Designing a minibinder for an Ignavibacteria acyl-CoA thioesterase

The target is an acyl-CoA thioesterase from Ignavibacteria, possibly a single domain of it: MFTKLVSINFFDTDAAGVLFFGNLFRLAHSAYEEFMSNGNFIRNYFLDNEFAIPIVHTEANYLKPILPSTQLKVELTVEELKESSFALEYFFVNENHAILAKAKTVHVFVSKKEWKKTPIPADVKSYLMKHVS

The starting binder is: GRHLLLTVPIEKYRDGRFIGTQVISMDLNSEMKKEMIKEILNIDVDKLSKEELREKFFPYFKKELAKSPYDVKFSVKIEDDPEARKQ

Predicted complex (target, then binder):
Amino acid sequence: MFTKLVSINFFDTDAAGVLFFGNLFRLAHSAYEEFMSNGNFIRNYFLDNEFAIPIVHTEANYLKPILPSTQLKVELTVEELKESSFALEYFFVNENHAILAKAKTVHVFVSKKEWKKTPIPADVKSYLMKHVS
Amino acid sequence: GRHLLLTVPIEKYRDGRFIGTQVISMDLNSEMKKEMIKEILNIDVDKLSKEELREKFFPYFKKELAKSPYDVKFSVKIEDDPEARKQ
């Protein structure tokens, strides 16, 4: 399980509700990037010339209200690992250990030249396997 | 009781090409969520039917999703919360 501390900025939660929803996805994406960086891969798969890792599906499930100034911890696990794709699950937990929201992202390795699925590289797959829940 | 689930399935396109999907969901059961929705969106969950809620939420999501860099197709669903019997 990978964890990241985050804070909710209320300038992002004004009258526009969707900005609030967008912030949850932004926090999940930030956790994803940090999680992948923690793998210390020789290749930088975010800037690679051969591969891309598009996110093909996201979900957000709001379980309890997230109020301004809430201190959050993002707990990230690998929910599912396939040959060319993986799913990450994110739990947004407050200081009282309550889960306030969940997110899920589905990632697919593709070749940039063909834009077709390609197997997850072995170093990435090995790292992901260590975090399967 | 009022055990409702809001779901917004979104399909994203660029230049006619399907890019991916996004799903937003929120139960409308807690008093605090209903207060936020009333304050932010001026929608009174307890006083509106499922069809009225869909009609009130749709323009909000249409406006916010118009800000997306993608062409989107979306719907707004208000349904009985299948998890209500587990709570």
């Amino acid at each position: 399980m990978f964890t990241k501390l985050v804070s909710i900025n209320f300038f992002d939660t004004d009258a526009a509700g969707v900005l609030f929803f967008g912030n949850l996805f932004r926090l999940a994406h930030s956790a994803y990037e940090e999680f992948m960086s923690n793998g210390n891969f020789i290749r930088n798969y975010f800037l690679d010339n051969e591969f891309a890792i598009p996110i093909v599906h996201t979900e957000a499930n709001y379980l309890k209200p997230i109020l301004p100034s809430t201190q959050l911890k993002v707990e990230l696990t690998v929910e599912e690992l396939k040959e060319s794709s993986f799913a990450l699950e994110y739990f947004f937990v407050n200081e009282n250990h309550a889960i306030l929201a969940k997110a899920k992202t589905v990632h697919v390795f593709v070749s940039k030249k063909e834009w077709k699925k390609t197997p997850i590289p072995a170093d990435v797959k090995s790292y992901l396997m260590k975090h399967v829940s | 009781g009022r055990h409702l689930l809001l779901t917004v399935p979104i399909e994203k396109y660029r230049d006619g090409r399907f890019i991916g999907t996004q799903v937003i969901s929120m139960d409308l059961n807690s008093e605090m969520k209903k207060e936020m929705i009333k304050e932010i969106l001026n929608i009174d969950v307890d006083k509106l039917s499922k069809e009225e809620l869909r009609e009130k939420f749709f323009p909000y999501f249409k406006k916010e999703l118009a800000k997306s860099p993608y062409d989107v197709k979306f719907s707004v669903k208000i349904e009985d919360d299948p998890e209500a019997r587990k709570q």

Nothing here was measured in a lab: every structure and every outcome is a computer prediction.

The first trial makes Q22E/K33G/M36F in the binder's second strand and first helix. The starting design has no reliable placement on the target, so the old residues have no known partners. Is the trio predicted to help, hurt or be neutral? It is neutral. The binder still finds no definite position, and the starting sequence remains the working design.

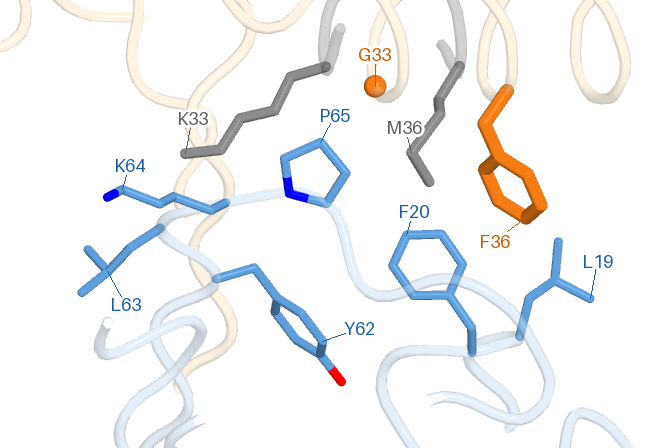
Binder mutations M36F and K33G near target L19, F20 and Y62 to P65, with old side chains gray, new ones orange and target residues blue. Only one of the repeated predictions is pictured each time, with dashes for its possible hydrogen bonds; the text follows the consensus of the predictions, so the two can differ.

Binder M32, in the first helix, likewise has no contacts to go by. Is predicted binding preserved, improved or reduced following M32Y? It is reduced, and the mutation is dropped. The variant also docks uncertainly, so no contact explains the decline.

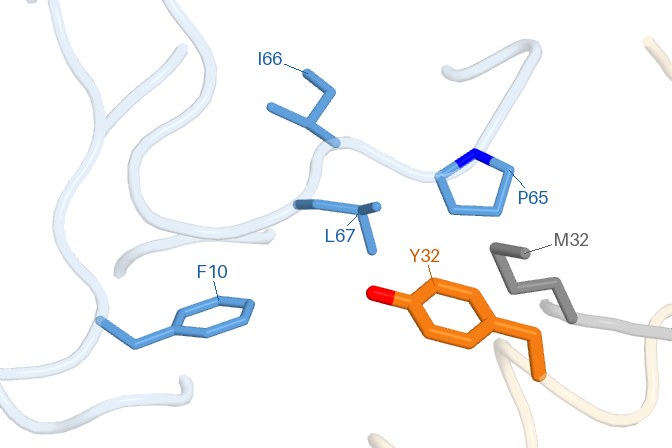
Binder M32Y with target F10, P65, I66 and L67.

Q22E/K63E adds negative charge to the binder's second strand and second helix, at positions with no established partners. Does it count as a predicted gain, a loss or neutral? Neutral. The added acids do not settle the binder on the target, and the working design stays.

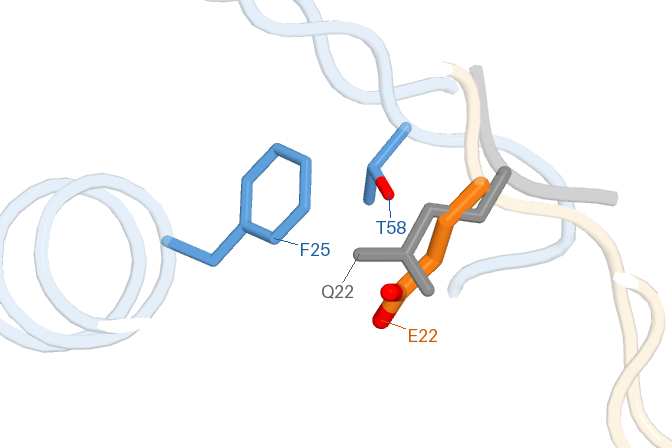
Binder Q22E with target F25 and T58.

V23H/S25Y puts rings on two second-strand positions of the binder, neither with a known contact. Going by the prediction, should it be avoided? Not necessarily; it is neutral. The placement remains uncertain, and the pair is not kept.

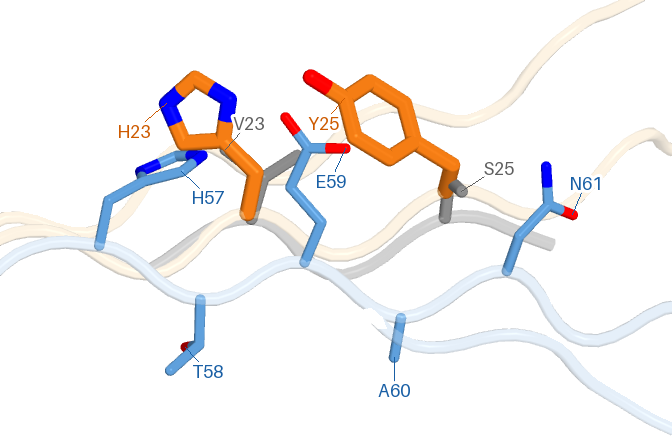
Binder V23H and S25Y with target H57 to N61.

M32I gives a branched side chain to binder position 32, whose methionine has no defined partner. Does it help, hurt or leave predicted binding alone? It changes little and is set aside. Isoleucine is tolerated better than tyrosine was, but without a trustworthy complex the reason is unclear.

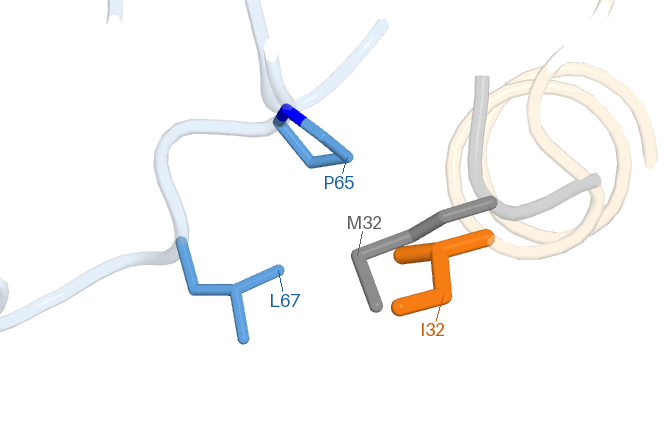
Binder M32I with target P65 and L67.

S25R replaces a second-strand serine of the binder, so far without assignable contacts, with a long, positive side chain. Is modelled binding preserved, improved or reduced? It is improved, and this becomes the working design. The binder now docks convincingly. R25 forms a salt bridge with target E59, and its backbone hydrogen-bonds to that of target A60 and Y62. The binder's second strand thus pairs with a target strand, as neighbors do in a β-sheet. Backbone bonds are open to almost any residue, so the charge pair is probably what fixes this alignment.

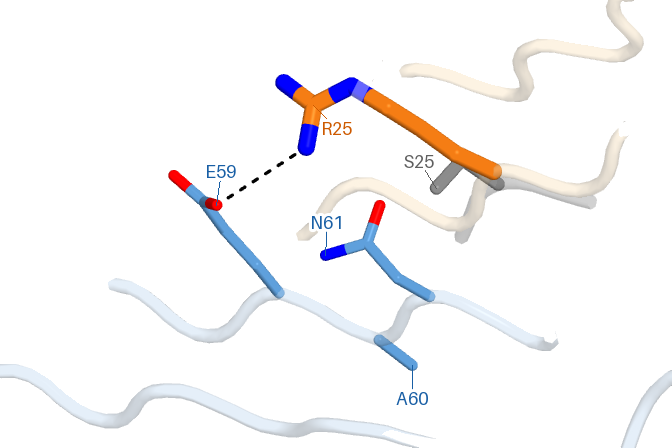
Binder S25R with target E59, A60 and N61.

The next trial is Q22N/V23A/Y60N. Binder Q22 rests against target F25, and V23 pairs through its backbone with target T58 and A60. Binder Y60, in the second helix, touches target A16 and F20 and hydrogen-bonds to the A16 backbone. Is this a predicted gain, a loss or neutral? It is a large loss, and is discarded. The binder no longer has a dependable position. Alanine favors strands less than valine, and asparagine cannot cover what an aromatic ring covers, but the three effects cannot be separated.

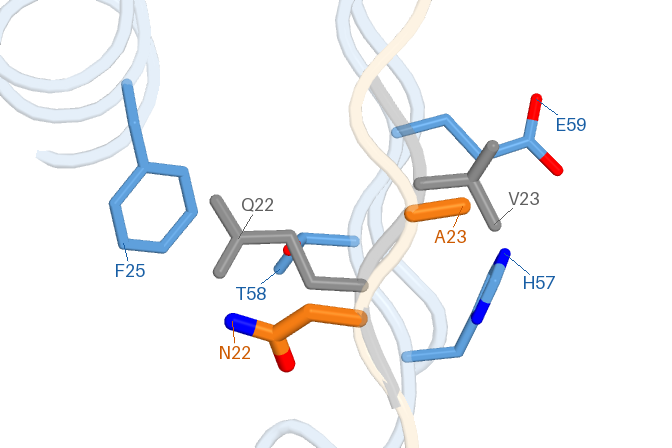
Binder V23A and Q22N with target F25 and H57 to E59.

R25S/K86N changes the binder arginine that pairs with target E59, along with a tail lysine that makes no lasting contact. Does the prediction say to avoid it? Yes, expected binding drops, and R25 stays. Serine keeps the backbone bonds to target A60 and Y62, and binder Y60 and F61 now touch target F21, but the salt bridge is gone. Since N86 also stays clear of the target, the missing charge pair is the likely cause.

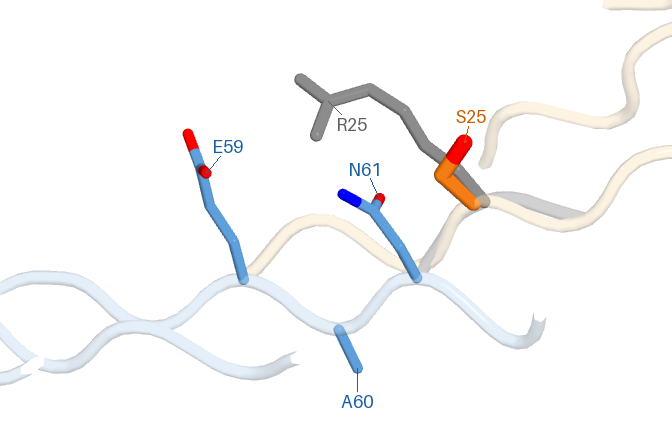
Binder R25S with target E59, A60 and N61.

In H3S/M36F/I40V, binder H3 is a loop residue with no regular partner. In the first helix, M36 lies against target L19 and P65, and I40 against target A15 and A16. Are these mutations predicted to help, hurt or be neutral? They hurt, and are dropped. S3 stays unengaged, F36 meets target F20 instead, and V40 reaches only A16. Binder M26, Y60 and F61 pick up target F21, but binder K33 loses its hydrogen bond to the target L63 backbone and binder F57 leaves F20. The helix may sit less snugly, though no single mutation can be blamed.

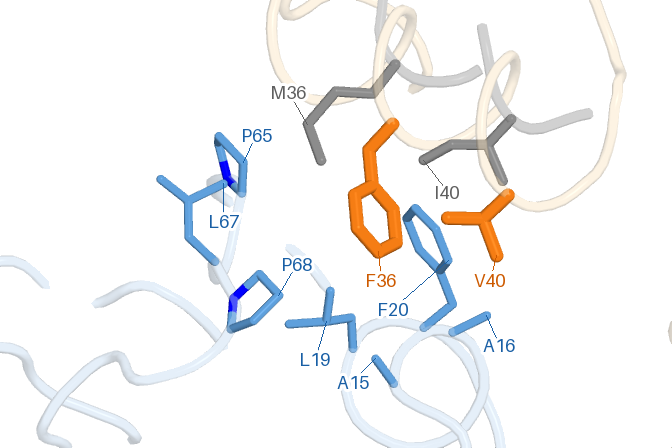
Binder M36F and I40V with target A15, A16, L19, F20 and P65.

V23S/E64R alters binder V23, which is backbone-paired with target T58 and A60, and binder E64, which touches target F21 and sits near the like charge of target D14. Is predicted binding preserved, improved or reduced? It is reduced, so the working design stands. R64 does form a salt bridge with D14, binder Y60 adds a hydrogen bond there, and S23 keeps the backbone pairing. However, the bridge between binder R25 and target E59 disappears. The new charge pair may not make up for the old one, or serine may support the strand less well than valine.

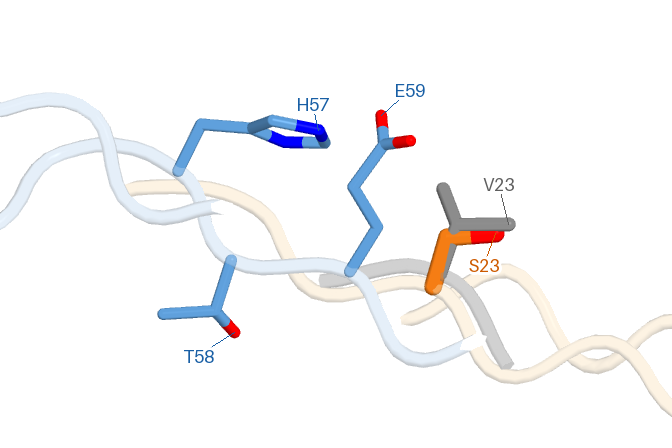
Binder V23S with target H57, T58 and E59.

Q22K/I37V/Q87N changes binder Q22, which leans on target F25, I37, which contacts target L19 and F20, and the terminal Q87, which grazes target K102. Does the model make this a gain, a loss or neutral? A large loss, and it is rejected. No convincing complex remains. A charge beside F25 and a shorter side chain at the hydrophobic loop are both plausible causes.

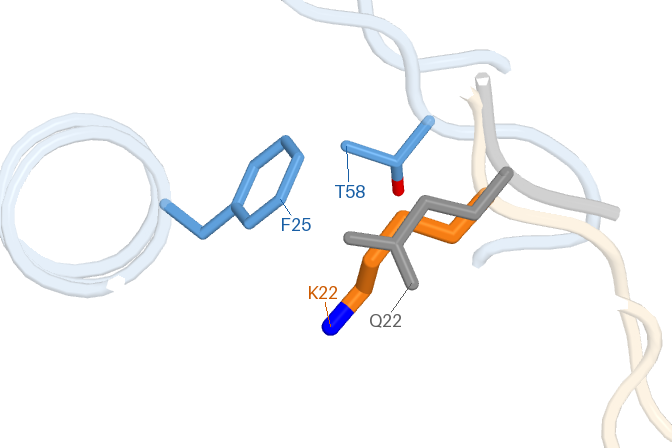
Binder Q22K with target F25 and T58.

T21N/F57Y involves binder T21, which makes backbone bonds with target V56 and T58 and a hydrogen bond to target H57, and binder F57, which sits against target F20. On predicted binding, should the pair be avoided? Yes, binding falls steeply, and both original residues stay. The docking becomes uncertain. Asparagine suits strands less than threonine and may loosen this end of the pairing, although the added hydroxyl at position 57 could also contribute.

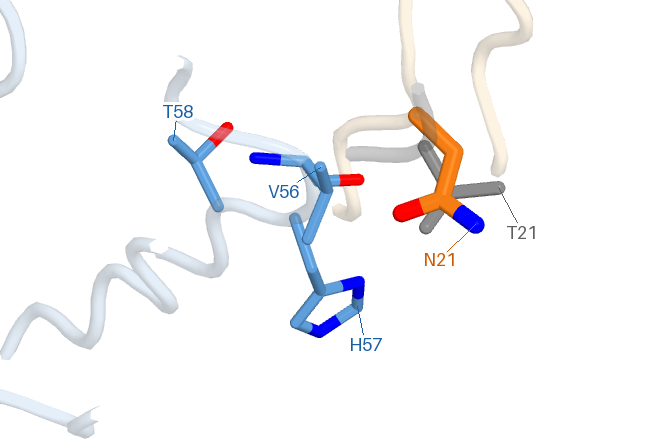
Binder T21N with target V56, H57 and T58.

M32H/I37V falls in the binder's first helix, where M32 touches target P65 and I37 touches target L19 and F20. Is it expected to help, hurt or be neutral? It hurts, and is not kept. H32 still meets P65, but V37 has no consistent contact. Binder M36 loses P65, and binder L41 and F57 lose F20, while binder F61 gains target F21. Thinner hydrophobic contact is a likely reason, though I37V is not tested alone.

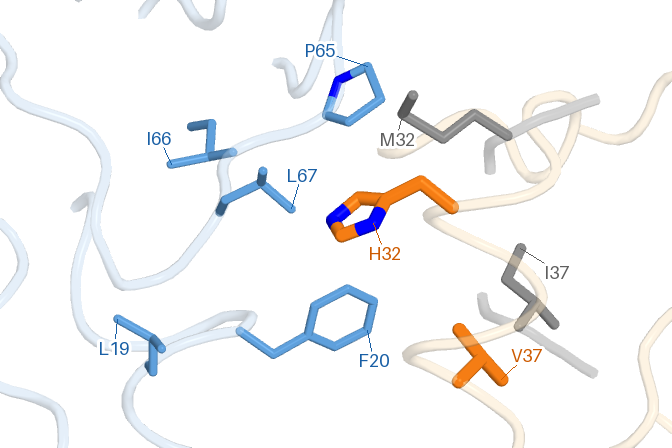
Binder M32H and I37V with target L19, F20 and P65 to L67.

Now take T21M/K33M/I40Y. Binder T21 bonds with target V56, H57 and T58. Binder K33 hydrogen-bonds to the backbone of target Y62 and L63 and touches P65, and binder I40 contacts target A15 and A16. Is predicted binding preserved, improved or reduced? It is preserved, which leaves the working design unchanged. M21 lies against H57 and keeps the backbone pairing with T58, M33 runs along target Y62 to P65, and Y40 touches only A15. Binder D27 gains a backbone bond with Y62. The new contacts seem roughly to offset the lost hydrogen bonds.

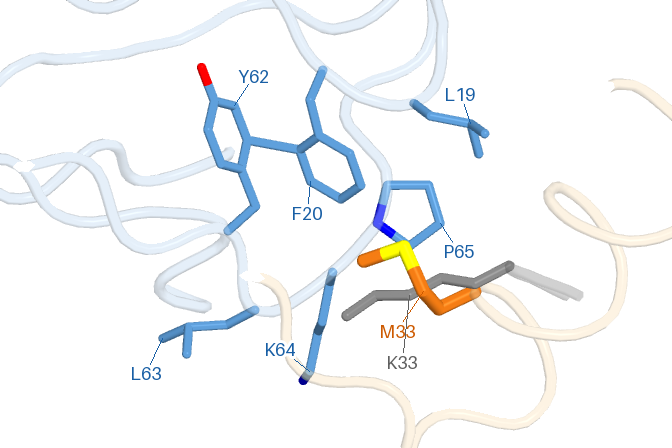
Binder K33M with target L19, F20 and Y62 to P65.

G20L/I40Y enlarges binder G20, a strand residue that just brushes target V56, and binder I40, next to target A15 and A16. Is that a predicted gain, a loss or neutral? It is a large loss, and is discarded. The binder loses its defined position. Because I40Y was tolerated in the previous combination, suspicion falls on leucine, which may be too bulky at position 20.

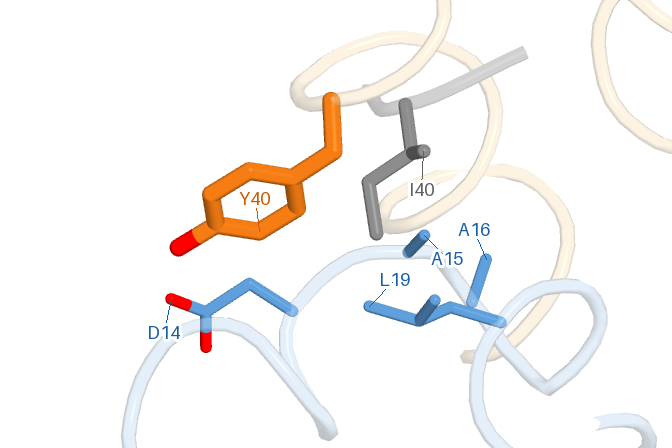
Binder I40Y with target D14, A15, A16 and L19.

G20S/Q22S places serines where binder G20 skims target V56 and binder Q22 meets target F25. Should it be avoided, according to the prediction? No, it boosts expected binding and becomes the working design. S20 makes fuller contact with V56, and S22 hydrogen-bonds to target T58. Binder T21 adds a backbone hydrogen bond to target H57 and binder M36 reaches target V18, although binder L41 and F57 leave target F20. Small polar side chains probably let the strands fit closely, but the credit belongs to the pair.

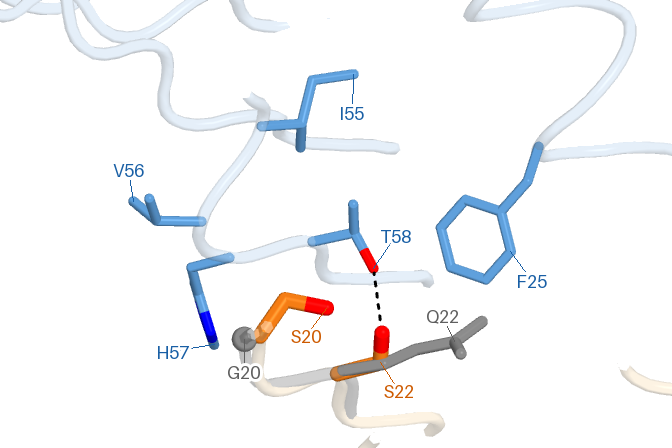
Binder Q22S and G20S with target F25 and I55 to T58.

R25S/I40V shortens two binder residues. R25 pairs with target E59 and now also touches target N61, while I40 contacts target A15, A16 and L19. Is the predicted effect helpful, harmful or neutral? Harmful, so the working design is retained. S25 keeps only its backbone bonds, and V40 only A16. Binder I24 and Y60 gain contacts with target F21, while binder L6 and M26 lose target F20. Both mutations have appeared in weaker designs before, and the lost salt bridge again offers a likely explanation.

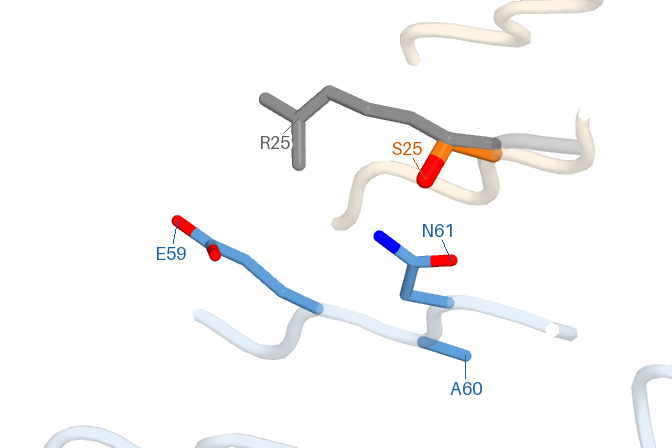
Binder R25S with target E59, A60 and N61.

E35Y/M36F/K38R lies in the binder's first helix. E35 and K38 have no lasting partners, while M36 contacts target V18, L19 and P65. Is modelled binding preserved, improved or reduced? It is improved, and the mutations are carried forward. The binder shifts on the target: Y35 rests on P65, F36 meets V18 and target F21, and R38 stays free. Binder I24 gains target F21 and F25, and R25 hydrogen-bonds to target N61, while binder L6 and M26 leave target F20. M36F brought no gain in two earlier combinations, so it may be useful only in context, perhaps with Y35 taking over the contact with proline.

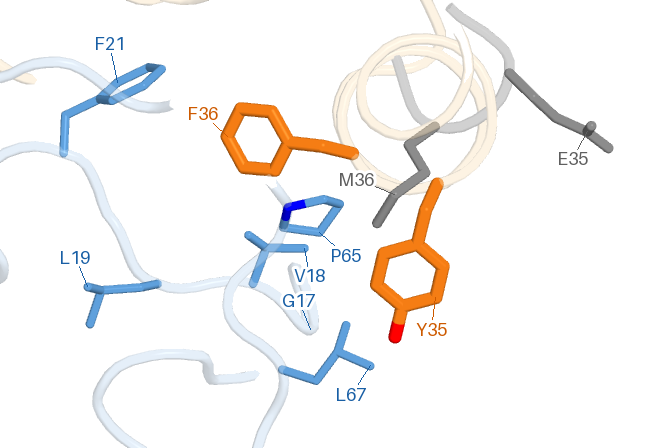
Binder M36F and E35Y with target V18, L19, F21 and P65.

That makes the best design the one carrying G20S/Q22S/S25R/E35Y/M36F/K38R. It has a confidently modelled interface and is predicted to bind far better than the start. Its sequence is: GRHLLLTVPIEKYRDGRFISTSVIRMDLNSEMKKYFIREILNIDVDKLSKEELREKFFPYFKKELAKSPYDVKFSVKIEDDPEARKQ

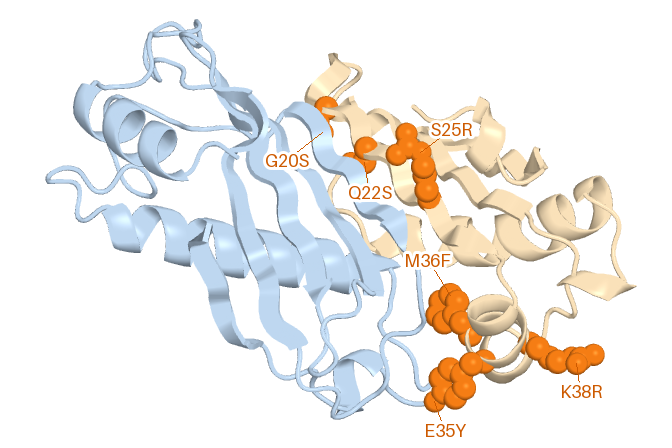
The final complex, with the target pale blue, the binder pale orange and side chains that differ from the start as orange spheres.

The predictions favor a binder that lays a strand along target V56 to Y62, pairing through the backbone at binder positions 21, 23, 25 and 27. Arginine at 25, facing target E59 and N61, is the best-supported side chain, being the only mutation to help on its own. Serines at binder 20 and 22 suit target V56 and T58, and the strand-friendly T21 and V23 are worth keeping.

Beside that strand, the models favor hydrophobic cover. Binder I24, M26, F36, Y60 and F61 gather around target F21, binder M32 and Y35 lie against target P65, and binder I40 meets target A16 and V18. Binder N29 adds a hydrogen bond to the target L63 backbone.

The predictions argue against giving up R25 and against tyrosine at binder 32. More tentatively, since these come only in combinations, they disfavor leucine at 20, asparagine at 21, asparagine or lysine at 22, alanine or serine at 23, valine at 37 or 40, and loss of the aromatic ring at 60.